# Designing a minibinder against a Vibrio HPt domain

The target was a Vibrio protein containing a histidine phosphotransfer (HPt) domain. Its site was a largely helical surface, met by the first and third helices of a 73-residue minibinder.

Target sequence: MTKPTYGFSPDTIAGLVGEEGIEELLTEYQGLANQYLAMPAPALGEVVNATFYRTVHSLKAASQFVGAERVAEEALALETACKDGAVCNGAITTMATDLQLQLKDINTQITHYLQSR

Starting binder sequence: SDPPDTAEGRLRRIIRADIPEYVAEIARLARAPDPDEEKIREELSILAQLREVLKQLSEGNVVETFRRFIEVA

In silico complex, binder last:
Amino acid sequence: MTKPTYGFSPDTIAGLVGEEGIEELLTEYQGLANQYLAMPAPALGEVVNATFYRTVHSLKAASQFVGAERVAEEALALETACKDGAVCNGAITTMATDLQLQLKDINTQITHYLQSR
Amino acid sequence: SDPPDTAEGRLRRIIRADIPEYVAEIARLARAPDPDEEKIREELSILAQLREVLKQLSEGNVVETFRRFIEVA
């Protein structure tokens, strides 16, 4: 394999913050992803938890920074659906689960990137 | 190493995009018939912290600024 393709922009960011900087940055991003993964997903018919909403907002912004554009798009959609104390519906449940899958995948990709450099 | 889209610039744009959202939300809360003063105070505190994070970024520590932004937002 000549060059892995990642769902985030490691080469662009590493050139600006250095190899130690990108490792520290991506480790912080993984911490945020793990925070989301440790939270219970919103339950159908219940008001979306405020901490869940804030974590999704942070993921949107952090994902934009590291170049994880698909994660950022999915986080934005979920954030929008959860705004102003929304009551969880099937669309929110689906988006929350999709974001979980994306974060598990990107965590694996980040670990591989950090180990392979 | 001197592209126009630097790491500092990239992070600054992302943090700056949050500022109007907090300002708008504070204004909406303040116009409510029975304003939730504690919620308004909380939002004002977050807005103040975001402004401090922007000042820190202008002083040049992108990774530390990223960490603080995640904690605040």

At the outset, the binder covered a nonpolar patch that included target L25, L32, A61, A62 and F65, and reached a polar region around target H57 and D84. Every structure and binding effect described here was computed, not measured. Each trial mutated the best binder so far, called the reference.

## 1. Position 22

The mutation was Y to D at position 22, in helix 1, where the tyrosine had no stable target contact. In this variant, predicted binding was weaker than in the reference. The complex could not be modelled reliably, leaving the cause open.

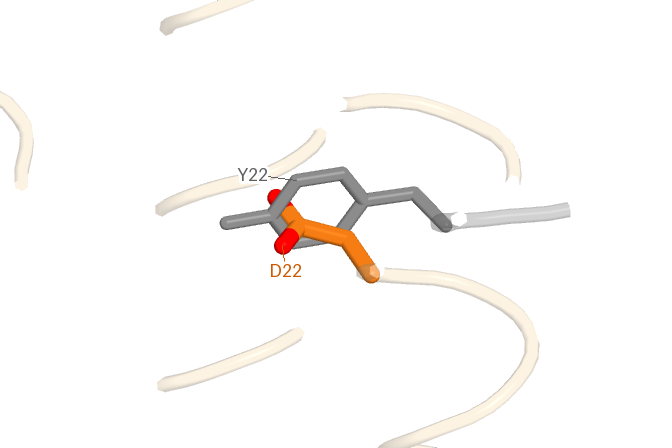
Y to D at position 22, with the old side chain gray and the new orange; target residues, blue in other close-ups, are too distant to appear. The close-ups each come from a single predicted structure, whose polar contacts are dashed; the text goes by what most predictions agree on, which may be fewer bonds.

## 2. Position 70

I to W at position 70 replaced a helix 3 residue that rested against target L32 and A62. Predicted affinity fell sharply. No dependable binding arrangement emerged, perhaps because the bulky indole did not fit the space that held isoleucine.

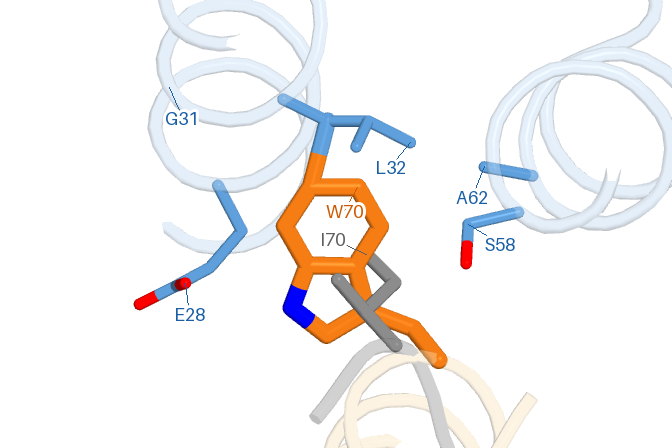
I to W at position 70, with target L32, S58 and A62.

## 3. Position 55

K to R at position 55 changed a helix 2 residue with no consistent target partner. The variant was predicted to be about as effective a binder as the reference. Arginine kept the positive charge and likewise found no lasting contact. The mutation was not retained.

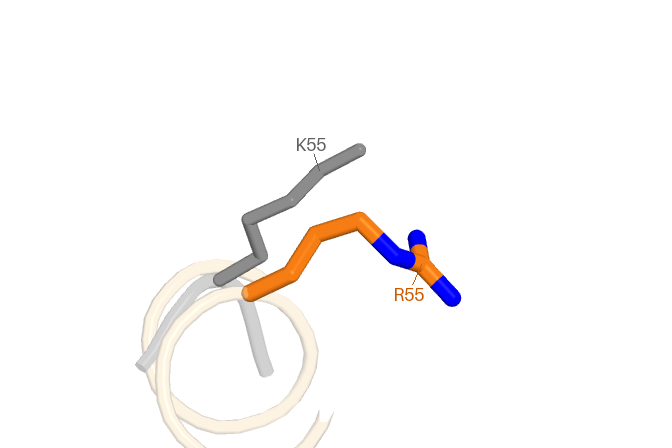
K to R at position 55, with no target residue near enough to show.

## 4. Position 25

E to H at position 25 removed a helix 1 negative charge near target D84, itself negative. Modelled binding was about as strong as in the reference. Histidine formed a hydrogen bond to target D84, but this apparently friendlier pairing brought no clear gain, and glutamate stayed.

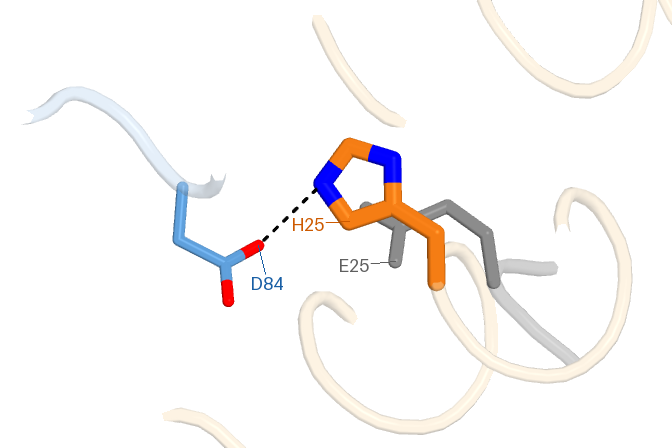
E to H at position 25, with target D84.

## 5. Position 63

V to H at position 63 altered a helix 3 residue lying against target G21 and E24. Predicted affinity went down. The binder's placement became uncertain; a polar ring may have suited this close approach to the target helix less than compact valine did.

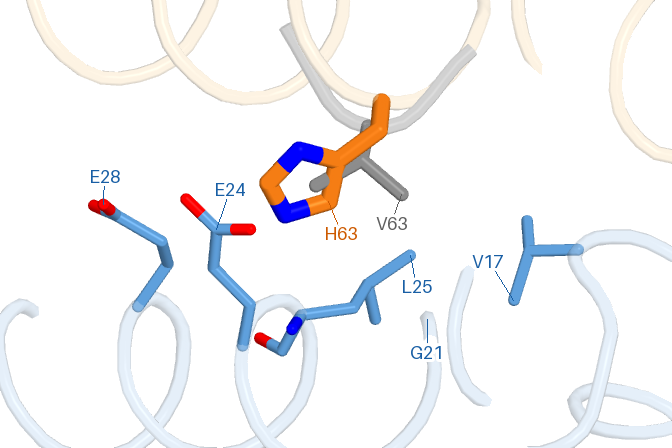
V to H at position 63, with target G21, E24 and L25.

## 6. Position 10

R to E at position 10 reversed a charge in helix 1. The arginine had hydrogen-bonded to the backbone of target Q64 and F65 and leaned on F65. The variant was predicted to be a weaker binder.

Glutamate still touched target F65 but lost the hydrogen bonds, probably because it could not donate them to backbone carbonyls. Binder I70 also lost contact with target A62, and binder A73 its hydrogen bond to target S58.

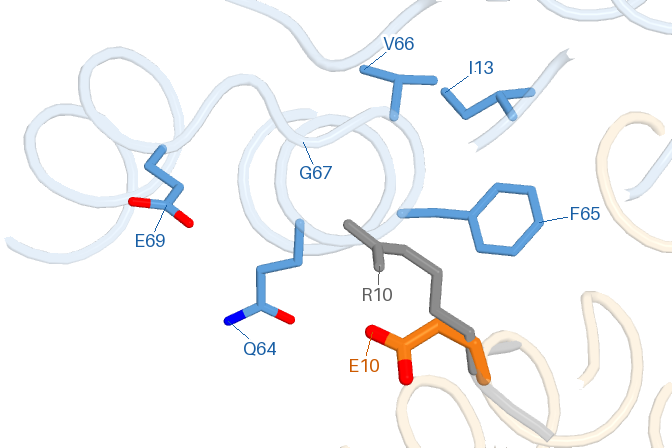
R to E at position 10, with target Q64 and F65.

## 7. Positions 10, 14 and 25

This trial combined R to Q at position 10, I to M at position 14 and E to A at position 25. Binder R10 had held the target backbone, I14 had touched target A61, Q64 and F65, and binder E25 had sat near target D84. Predicted binding was weaker than in the reference. With no trustworthy model of the complex, the loss could not be assigned to any one mutation.

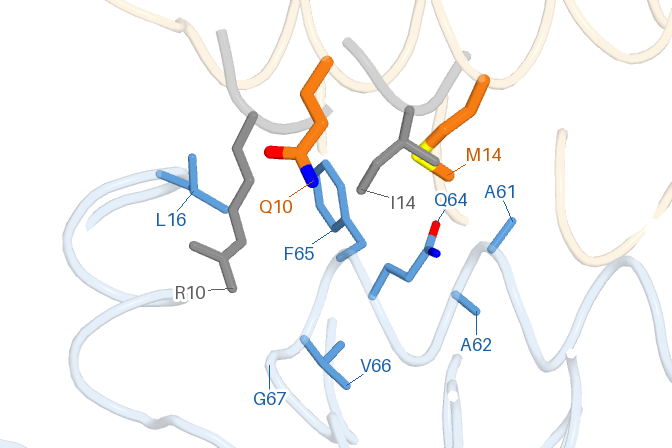
R to Q at position 10 and I to M at position 14, with target A61, Q64 and F65.

## 8. Positions 10, 63 and 69

The mutations were R to P at position 10, V to D at position 63 and F to V at position 69. The old residues had contacted target Q64 and F65, G21 and E24, and A61, respectively. Predicted affinity dropped steeply.

The binding geometry was unresolved. Proline may have disturbed helix 1, aspartate may have repelled target E24, and valine may have left a gap, but these effects were not separated.

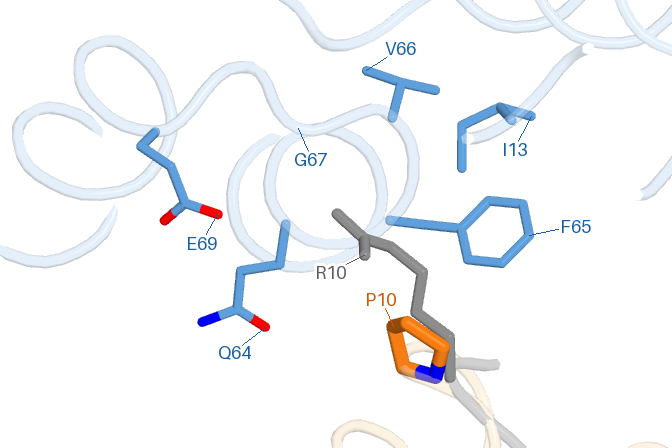
R to P at position 10, overlaid on the earlier design's pose, with target Q64 and F65.

## 9. Position 42

E to I at position 42 replaced a helix 2 residue that only grazed target R54. The variant was predicted to bind about equally well. Isoleucine made no persistent contact, and binder A73 lost its hydrogen bond to target S58. The glutamate seemed to contribute little, and the starting design remained the reference.

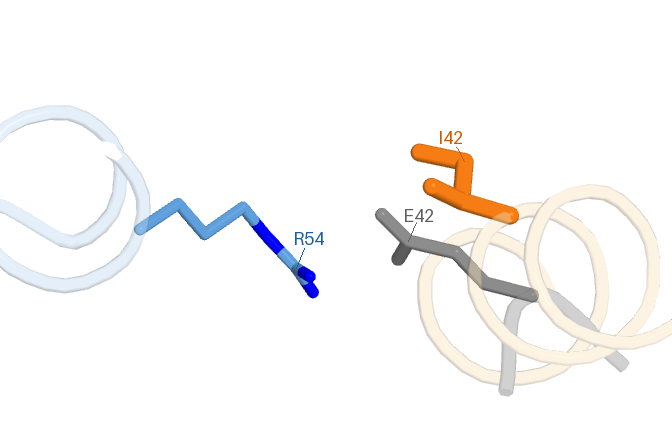
E to I at position 42, with target R54.

## 10. Position 20

P to A at position 20 changed a helix 1 residue with no regular target contact. In this variant, predicted binding was stronger, and it became the reference.

Alanine did not engage the target either, but binder D18 now packed against target H57. Proline lacks the amide hydrogen needed for helical hydrogen bonding, so its removal plausibly let the helix settle better.

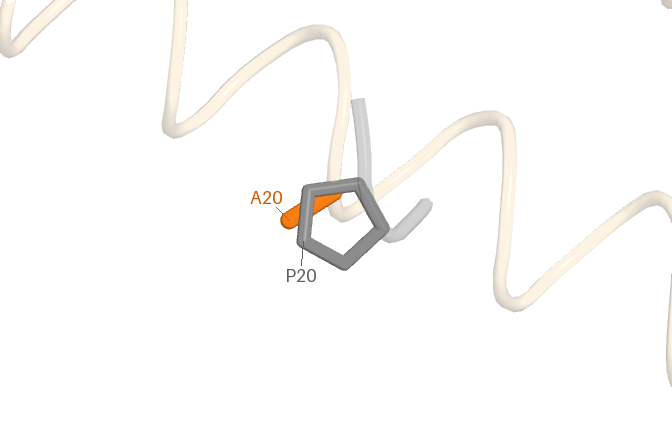
P to A at position 20, with no target residue within drawing range.

## 11. Position 25

E to R at position 25 reversed the negative charge near target D84. Predicted affinity decreased, and the mutation was dropped. Arginine merely brushed target Y53 and formed no salt bridge with D84, so the new charge apparently went unused.

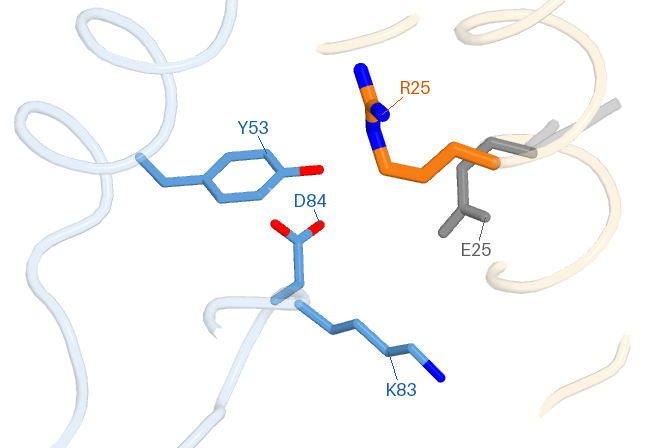
E to R at position 25, with target Y53, K83 and D84.

## 12. Position 18

D to H at position 18 replaced the helix 1 aspartate that touched and hydrogen-bonded to target H57. The variant was predicted to be a much weaker binder. Histidine preserved both interactions, so the contacts did not explain the loss.

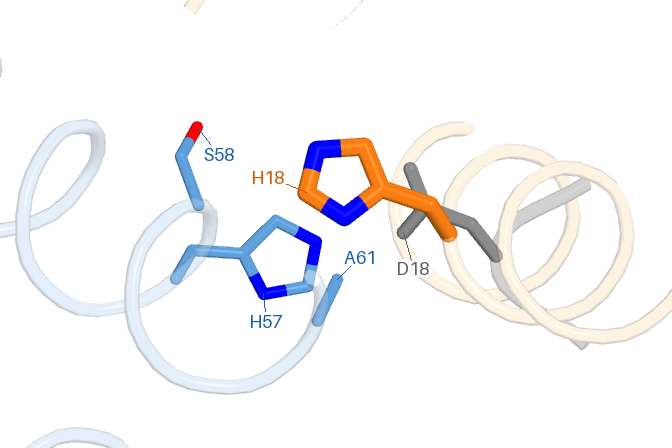
D to H at position 18, with target H57, S58 and A61.

## 13. Positions 18, 22 and 63

This trial joined D to H at position 18, Y to D at position 22 and V to I at position 63. Binder D18 had engaged target H57, which binder Y22 only skimmed, while binder V63 had lain against target G21, E24 and L25. Modelled binding was stronger than in the reference, and all three mutations were carried forward.

Binder H18 packed against target H57 and A61. Binder D22 formed a salt bridge with target R54 and a hydrogen bond to H57, and binder I63 additionally reached target V17. Binder E21 and R28 gained packing against target H57 and D84, respectively.

The mutations at 18 and 22 had each lowered predicted affinity alone, although the latter was tested with binder P20 present. Together they moved a carboxylate about one helical turn and may have complemented each other, but the isoleucine's share was unknown.

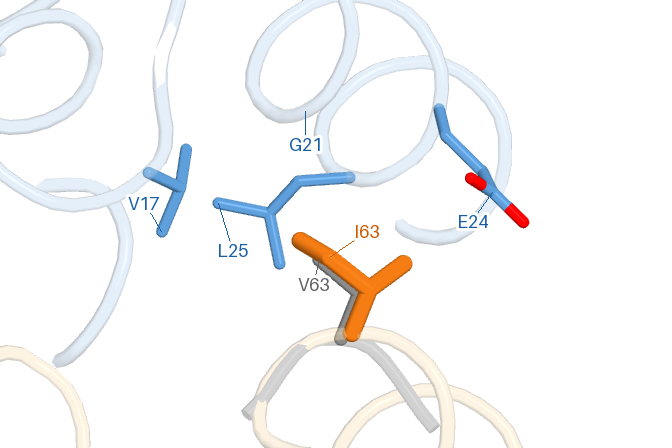
V to I at position 63, with target V17, G21, E24 and L25.

## 14. Position 63

I to M at position 63 replaced the residue nestled against target V17, G21, E24 and L25. Predicted affinity fell markedly. The binder could no longer be placed with confidence. This spot may have preferred a compact, beta-branched side chain to a long, flexible one.

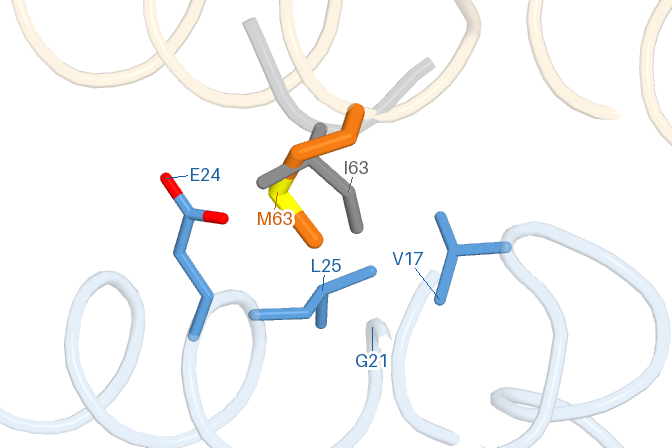
I to M at position 63, with target V17, G21, E24 and L25.

## 15. Position 25

E to R at position 25 was made in the updated reference, where the glutamate still lay near target D84. The variant was predicted to be a stronger binder and became the reference.

Arginine now packed against target Y53, despite the like charge of target R54 nearby. Since the same mutation had hurt in trial 11, its benefit depended on the changes from trial 13. Binder D22 may have helped by offsetting the positive charges.

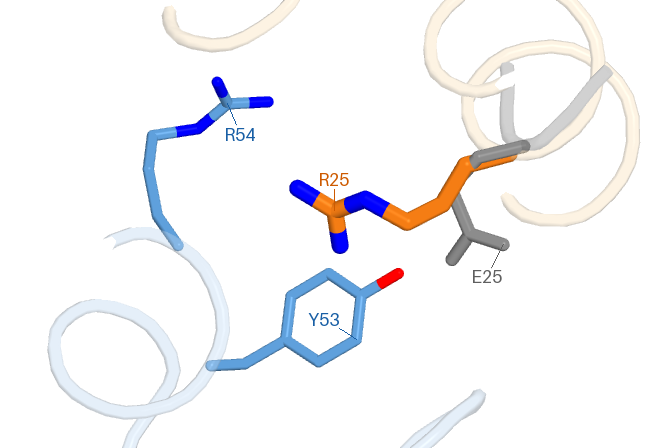
E to R at position 25, with target Y53 and R54.

## 16. Position 73

A to E at position 73 changed the C-terminal residue, whose backbone hydrogen-bonded to target R54 and S58. Predicted binding was weaker than in the reference.

Glutamate formed a salt bridge with target R54 and both touched and hydrogen-bonded to S58. Binder H18 gained a hydrogen bond to target R54, and binder V62 met target F65. These gains did not explain the decline, though the original backbone bonds may have been worth more.

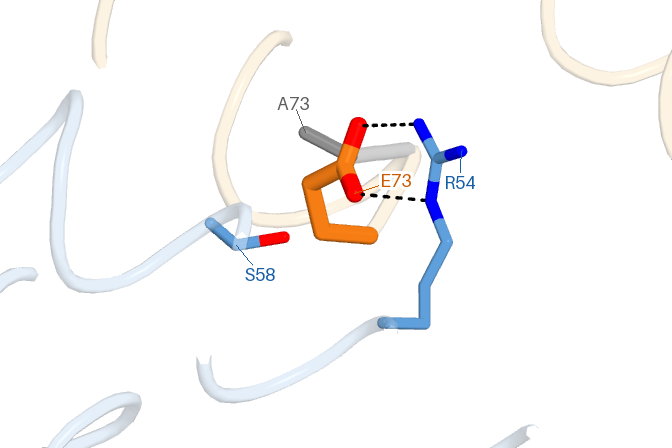
A to E at position 73, with target R54 and S58.

## What the predictions favored

The best design came from trial 15 and carried H18, A20, D22, R25 and I63. Its interface was modelled confidently, and its predicted binding was far stronger than the starting design's.

Final binder sequence: SDPPDTAEGRLRRIIRAHIAEDVARIARLARAPDPDEEKIREELSILAQLREVLKQLSEGNVIETFRRFIEVA

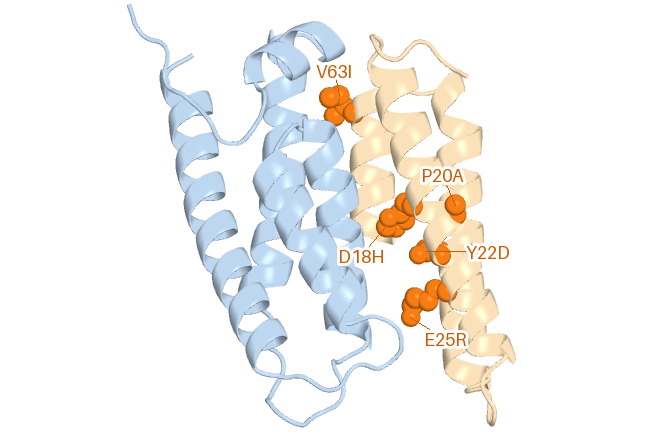
The final complex, with the target pale blue, the binder pale orange and side chains that differ from the start as orange spheres.

Over the target's nonpolar patch, the favored binder kept hydrophobic A7, L11, I14, F66, F69 and I70, although only I70 was tested alone. The predictions preferred a compact, branched residue at binder position 63 and arginine at 10 to hydrogen-bond to the target backbone.

On the polar side, they favored binder H18 and D22 together against target H57 and R54, with helix-friendly alanine at 20. Binder R25 helped only once H18, D22 and I63 were present. Binder E21, R28 and E43 supplied salt bridges to target K60, D84 and R54, respectively.

The predictions argued against tryptophan at binder position 70, histidine or methionine at 63, glutamate at 10 or 73, and introducing H18 or D22 alone.